Scientist: The target is the bacterial large ribosomal subunit protein bL21: MYAICNLKGHQVKVRPDETIKVQYRGDTKPGDIIVLDDILLLHNGKELKIGKPTVSAKVHAKVVEHGRDPKVIVFRKKKRTEYKKHKGHKQWFTLLHIEKIEAN

The starting nanobody is: QVQLVESGGGLVRTGGSLRLSCAASGSISWLALFKWYRQAPGLQREWIATILDEEIPEYASSVEGRFTGSRENEETVYLYLNNLEPEDTAVYYCEVFFLRTRESYWGQGTQVTVSS

Folding the sequences together gives this model.
């Protein structure tokens, strides 16, 4: 069983009991339960449902943590590595644990 | 813009086999659905298969057990036609359908002719 969700313009494939990395959701904290309802496709092991535009289903996800992608700017011009912070933006992310996919 | 090219059609005898292919040009993600259709002379276009990944080939009952679909990569799918019968004579079309945008692109079709 899996679903394809649209999360703020990004499509992600999700399965129950899976942890996925998504765009930062700063309005949440670890332990929160989020319901994802922008479901484009659901495959339940027997049947494929394609949204019109969405499938009548919900994905229950638990916020595990927020983090930052490591961003390292390596500058090799004198046999010595120097880190530069300009132009490099550290991107925040949220880890979601998929608790269940509820199909109607 | 996406262009699709079907190939592999031809003339075969009853009981024969063919492999159809559908190749897309341009960037296609694995999140695009490929569908196979066929159209016999004088009839409406008939859906026969949907292919996304290893877990989704889905088939119409008229071809289940005889036709097998597979996805080679993001841009290419195959349809294996086995145990062909004269009733399978049709132009076979490939469609790619993008889940997010709901846009579809179609190929020109490939002719399959099954002789008695």
């Amino acid at each position: 069983m899996y679903a394809i969700c649209n999360l703020k313009g990004h499509q992600v494939k999700v399965r129950p009991d899976e942890t996925i990395k998504v765009q930062y959701r700063g309005d949440t904290k670890p332990g929160d339960i989020i319901v994802l309802d922008d479901i484009l496709l659901l495959h339940n092991g027997k049947e494929l449902k394609i949204g019109k535009p969405t499938v009548s289903a919900k994905v229950h996800a638990k916020v595990v943590e927020h983090g930052r992608d490591p961003k390292v700017i390596v500058f090799r011009k004198k046999k010595r590595t120097e880190y530069k912070k300009h132009k490099g933006h550290k991107q925040w992310f949220t880890l979601l644990h998929i608790e269940k996919i509820e199909a109607n | 813009q996406v262009q699709l090219v079907e190939s592999g059609g031809g003339l075969v005898r009853t009981g024969g086999s063919l492999r159809l292919s559908c190749a897309a040009s341009g960037s296609i993600s694995w999140l695009a659905l490929f569908k196979w259709y066929r159209q016999a002379p004088g009839l409406q276009r008939e859906w026969i298969a949907t292919i996304l990944d290893e877990e989704i080939p889905e088939y119409a009952s008229s071809v289940e057990g005889r036709f097998t679909g597979s996805r080679e990569n993001e841009e290419t799918v195959y349809l294996y036609l086995n145990n062909l019968e004269p009733e399978d004579t049709a132009v076979y079309y490939c469609e790619v359908f993008f889940l997010r945008t709901r846009e579809s692109y179609w190929g020109q079709g490939t002719q399959v002719t099954v002789s008695s």

Colleague: Every structure and binding outcome here is a prediction, with no experimental measurement behind it.

Scientist: Numbering sequentially along each chain, the first round changes the binder's Asp53 to Asn in CDR2 and Leu99 to Phe in CDR3. Is that predicted to help or hurt binding?

Colleague: It hurts, so the starting sequence remains the working design. Neither version has a reliable pose, so contacts can't tell us which substitution is responsible.

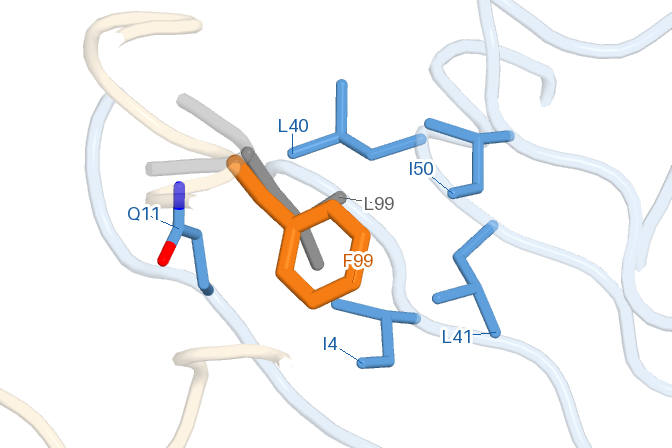
Leu99 to Phe near target Ile4, Leu40 and Leu41, with the old side chain gray, the new one orange and target residues blue. Each close-up shows one of several predicted models, with close polar atoms joined by dashes; the text counts only contacts that most of the models share.

Scientist: Is the binder's Leu99 to Tyr, on its own, a predicted upgrade?

Colleague: No, a downgrade, and it is dropped. Tyrosine is bulkier and more polar than leucine, but with the pose still uncertain, I can't tie that to any contact.

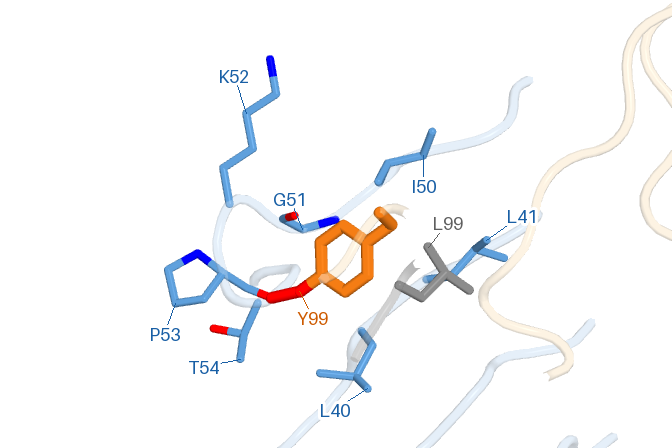
Leu99 to Tyr, with target Leu40, Leu41 and Ile50.

Scientist: Good or bad for modelled binding: Leu31 to Lys, in the binder's CDR1?

Colleague: Neither, so leucine stays. Adding a positive charge here leaves the binder's placement unresolved.

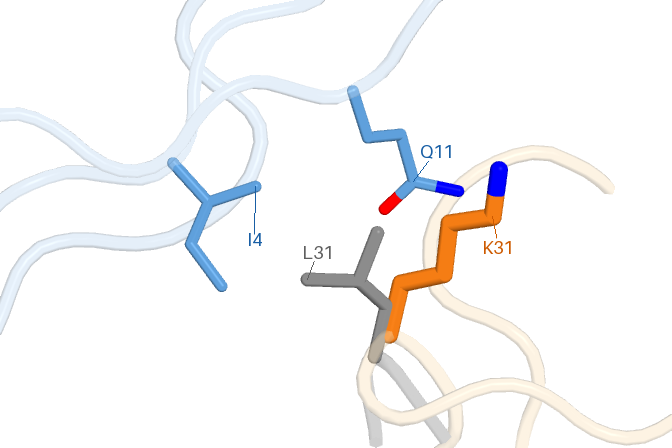
Leu31 to Lys, with target Ile4 and Gln11.

Scientist: Does the binder's Leu31 to Tyr tend to improve or spoil predicted binding?

Colleague: It improves it, and joins the working design. A credible pose now emerges, with the ring against the target's Ile4, Gln11 and Lys13. These strand residues offer a hydrophobic side chain and the carbon stems of polar ones, plausibly a good resting place for a ring.

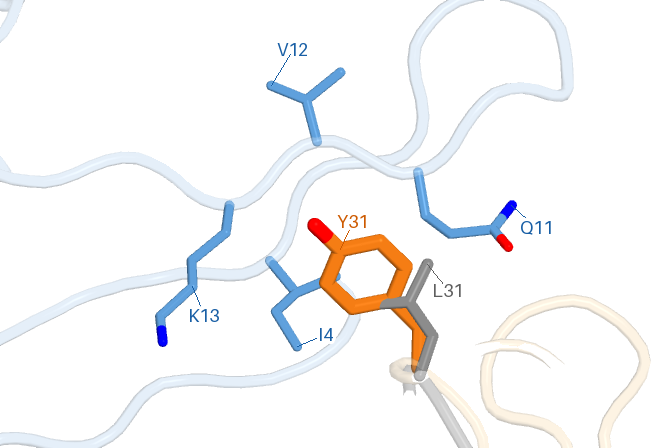
Leu31 to Tyr, with target Ile4, Gln11, Val12 and Lys13.

Scientist: Is Trp30 to Arg, also in CDR1, expected to make the binder stickier?

Colleague: Yes, stickier, and it is kept. Neither residue touches the target consistently, but the binder's Leu33 gains contact with target Leu41. The benefit may be indirect, through how the loop settles.

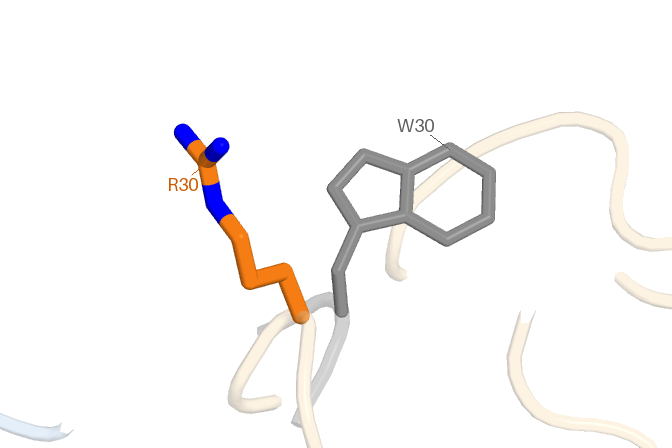
Trp30 to Arg, with no target residue near enough to draw.

Scientist: Does taking the binder's Tyr31 back to Leu help or hurt in the predictions?

Colleague: It hurts, so tyrosine stays. Leucine still meets the target's Ile4 and Gln11 but no longer reaches Lys13, which may account for the decline in this setting.

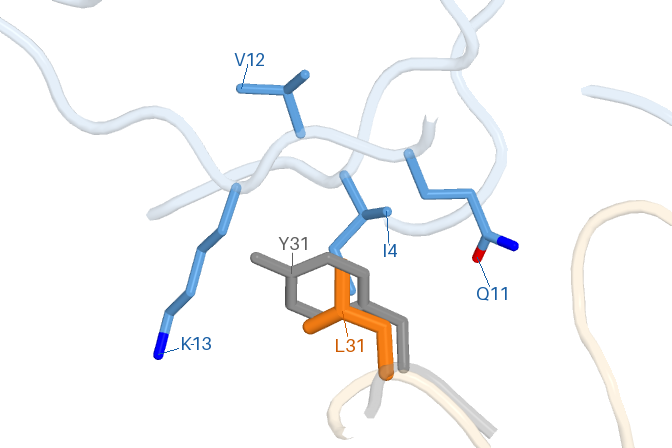
Tyr31 to Leu, with target Ile4, Gln11, Val12 and Lys13.

Scientist: Is Ser29 to Asp, in the binder's CDR1, a computed upgrade?

Colleague: No, a sideways move, and it isn't adopted. Serine only grazes target Gln11, whereas aspartate forms a hydrogen bond with it. That bond may merely replace the ones both groups could make with water.

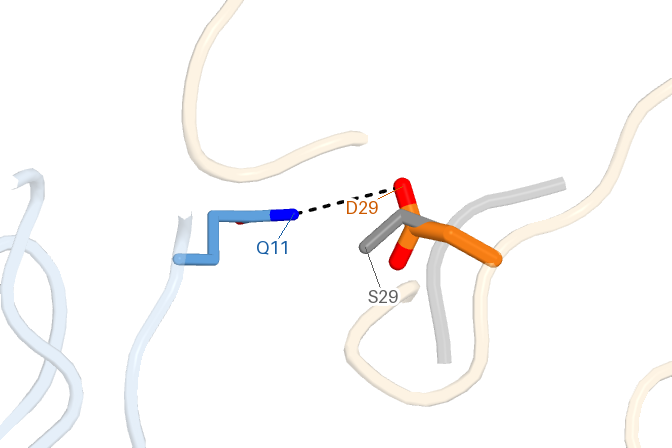
Ser29 to Asp, with target Gln11.

Scientist: Good or bad for predicted binding: the binder's Asp53 to Trp together with Leu99 to Ser?

Colleague: Very bad, and both are discarded. The model can no longer place the binder reliably. In the working design, Asp53 forms a salt bridge with target Lys13 and both touches and hydrogen-bonds to Tyr2, while Leu99 nestles against the target's Ile4, Leu40 and Leu41. Tryptophan removes the charge and serine removes the hydrophobic bulk, so either could be to blame.

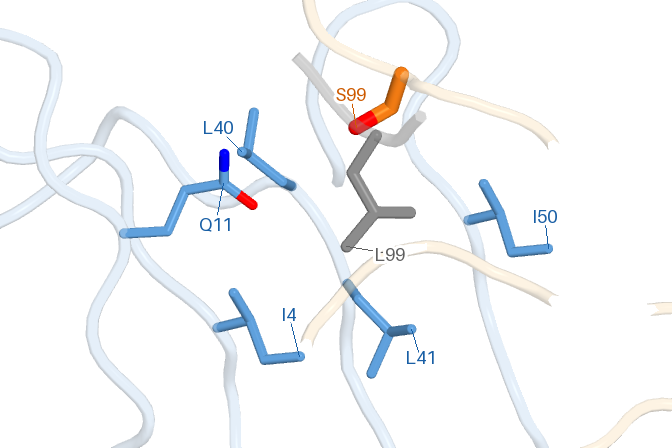
Leu99 to Ser, laid onto the earlier design's pose, with target Ile4, Leu40 and Leu41.

Scientist: Do Glu54 to Asp in the binder's CDR2 and Arg100 to Leu in CDR3 improve or spoil modelled binding?

Colleague: They improve it, and both carry forward. Glu54 has no lasting contact, whereas the shorter aspartate forms a salt bridge with target Lys13. Leu100 keeps arginine's contact with target Asn6 and adds Gly9, where the absence of a side chain allows a close approach.

The binder's Leu52 also gains target Ile4 and Leu41. Against that, binder Asp53 loses its hydrogen bond to target Tyr2, binder Ile56 leaves target Tyr2 and His43, and binder Arg30 comes near the like-charged Lys13. Neither substitution can take sole credit.

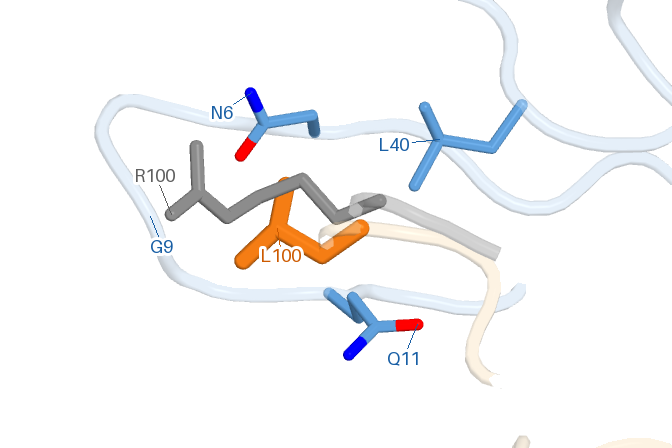
Arg100 to Leu, with target Asn6, Gly9, Gln11 and Leu40.

Scientist: Does Leu99 to Phe, alone this time, make the binder stickier in the model?

Colleague: No, far less sticky, so leucine stays. Its fit against the target's Ile4, Leu40 and Leu41 gives way to an uncertain pose. Phenylalanine is hydrophobic too, so I infer that this patch is selective about size and shape, which also fits the earlier tyrosine result.

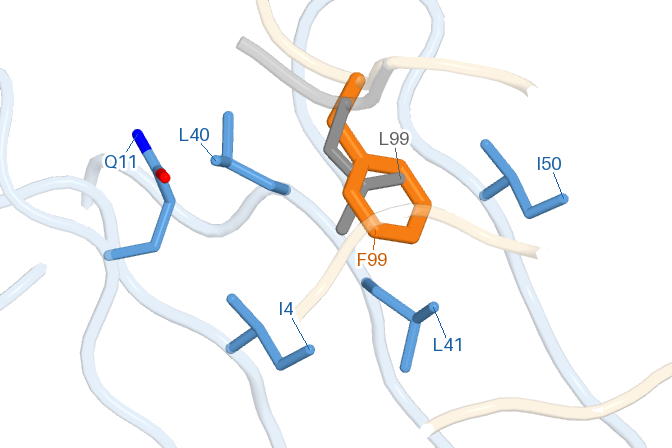
Leu99 to Phe, with target Ile4, Leu40, Leu41 and Ile50.

Scientist: Are the binder's Tyr31 to Phe and, in CDR2, Thr50 to Gly predicted to help or hurt?

Colleague: Neither, and the pair is set aside. Both rings cover the target's Ile4, Gln11, Val12 and Lys13, suggesting those contacts don't need the hydroxyl. Glycine gives up threonine's faint touch on target Leu48. Elsewhere, binder Leu100 gains target Leu40, while binder Leu33 and Glu58 lose target Leu41 and Leu48, respectively. Gains and losses may cancel.

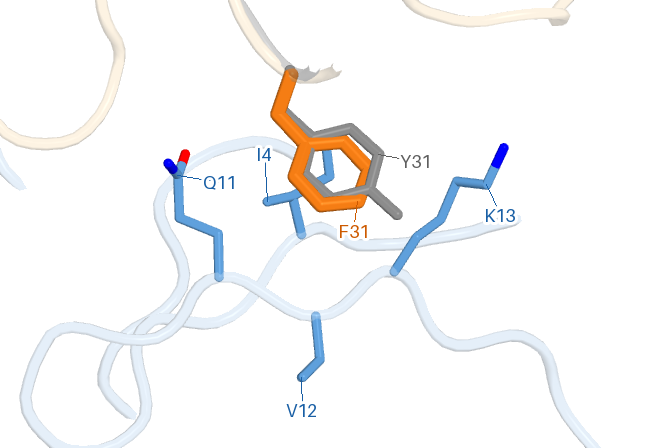
Tyr31 to Phe, with target Ile4, Gln11, Val12 and Lys13.

Scientist: Is the binder's Glu55 to Trp in CDR2, paired with Leu100 to Asn, an expected upgrade?

Colleague: No, a steep downgrade, and neither is kept. Tryptophan preserves glutamate's contact with target Tyr2 but forfeits salt bridges to Lys13 and Arg15. Asparagine leaves the target's Asn6 and Gly9 to touch and hydrogen-bond with Gln11. Binder Glu58 also loses its hydrogen bond to target His43. Binder Arg30 moves away from Lys13, but any relief is apparently outweighed. The lost salt bridges are plausible culprits, though the substitutions can't be separated.

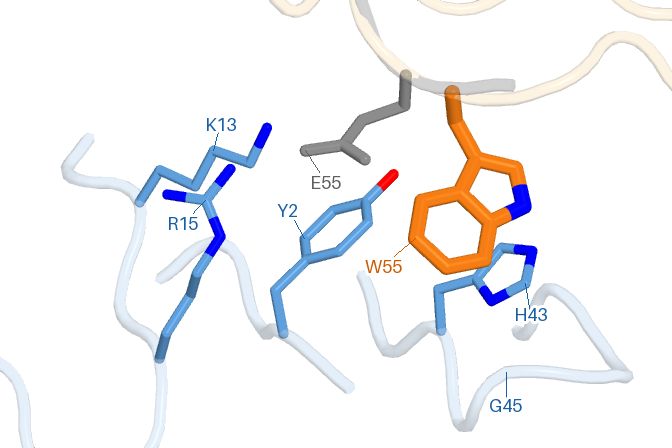
Glu55 to Trp, with target Tyr2, Lys13, Arg15 and His43.

Scientist: Good or bad for computed binding: the binder's Tyr31 to Leu, in the current working design?

Colleague: Good, and it is adopted. Leucine now matches tyrosine's contacts with the target's Ile4, Gln11, Val12 and Lys13. Binder Arg30 no longer sits near the like-charged Lys13, although binder Phe97 loses target Ile50. This same substitution hurt before Asp54 and Leu100 arrived, so they may have shifted the fit enough for a smaller side chain to serve.

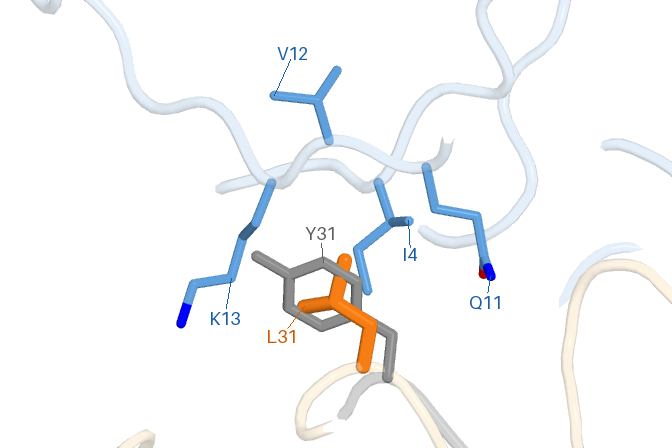
Tyr31 to Leu, with target Ile4, Gln11, Val12 and Lys13.

Scientist: Does Leu33 to Asn, in the binder's CDR1, improve or spoil predicted binding?

Colleague: It spoils it badly, and is rejected. Leucine lies against the target's Leu41 and Ile50, while asparagine only brushes those and Leu48. Binder Leu31 also loses target Val12, and binder Leu100 loses target Gly9. A polar amide probably suits this oily surface poorly, loosening other contacts as well.

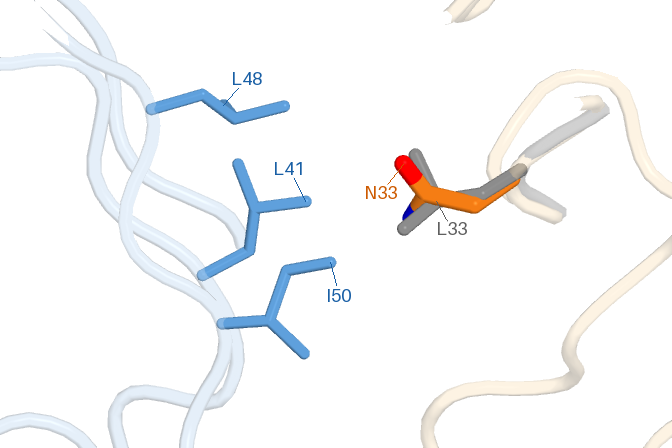
Leu33 to Asn, with target Leu41, Leu48 and Ile50.

Scientist: Is Pro57 to Ile, in CDR2, expected to make the binder stickier?

Colleague: No, much less sticky, so proline stays. It has no persistent target contact, and isoleucine just skims target His43. Binder Ile56 gains the target's Tyr2, His43 and Leu48, but binder Leu31 loses target Lys13, Leu52 loses target Leu41, and Asp54 loses its salt bridge to Lys13. Proline restricts the backbone, so it may hold CDR2 in a useful shape.

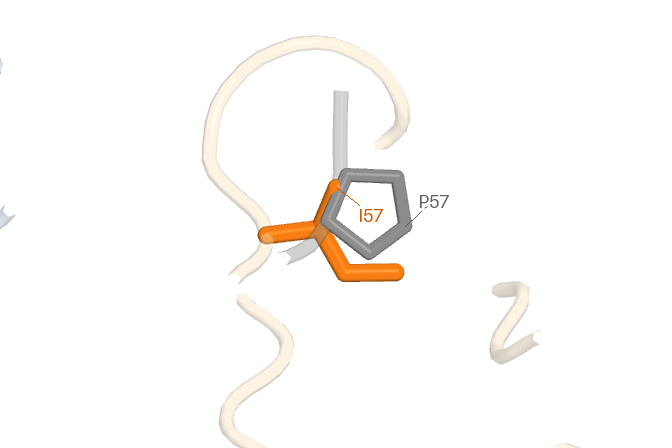
Pro57 to Ile, with no target residue close enough to show.

Scientist: Does the binder's Leu100 to Met help or hurt modelled binding?

Colleague: Neither, so leucine remains. Both touch the target's Asn6, Gly9 and Leu40, and the longer methionine also reaches Gln11 without evident benefit. Either nonpolar side chain seems to suit this spot.

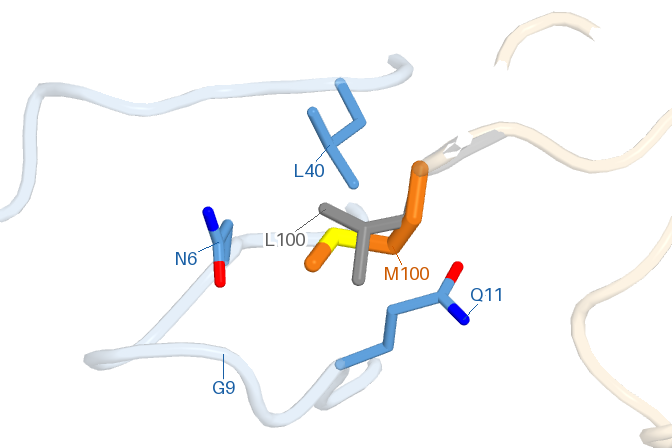
Leu100 to Met, with target Asn6, Gly9, Gln11 and Leu40.

Scientist: Which design comes out best overall?

Colleague: The working design from round thirteen, carrying Trp30 to Arg, Glu54 to Asp and Arg100 to Leu, with its original Leu31 restored. It has a confidently modelled interface and is predicted to bind far better than the start: QVQLVESGGGLVRTGGSLRLSCAASGSISRLALFKWYRQAPGLQREWIATILDDEIPEYASSVEGRFTGSRENEETVYLYLNNLEPEDTAVYYCEVFFLLTRESYWGQGTQVTVSS

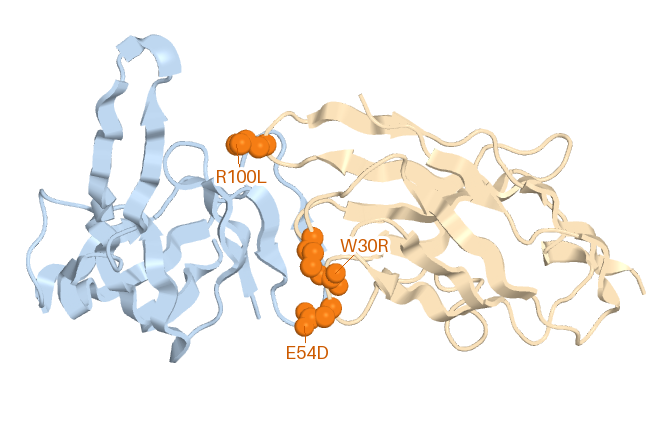
The final complex, with the target pale blue, the binder pale orange and side chains that differ from the start as orange spheres.

Scientist: What does this target want from a binder?

Colleague: The predictions favor aliphatic side chains on its hydrophobic strands. Binder Leu99 covers target Ile4, Leu40 and Leu41, Leu33 covers Leu41 and Ile50, and Leu52 covers Tyr2, Ile4 and Leu41. Binder position 31 takes leucine or a ring, depending on the surrounding design, and position 100 takes leucine or methionine.

Beside that patch, they favor acidic residues: binder Asp53, Asp54 and Glu55 pair with target Lys13, and Glu55 also reaches Arg15. Binder Glu58 hydrogen-bonds to target His43, and binder Arg102 to the backbone of target Gly51, though neither is varied here.

In the binder, they argue against aromatic rings at 99, a polar residue at 33 and replacing Pro57. Removing the CDR2 acids also looks risky, although that evidence comes only from paired substitutions.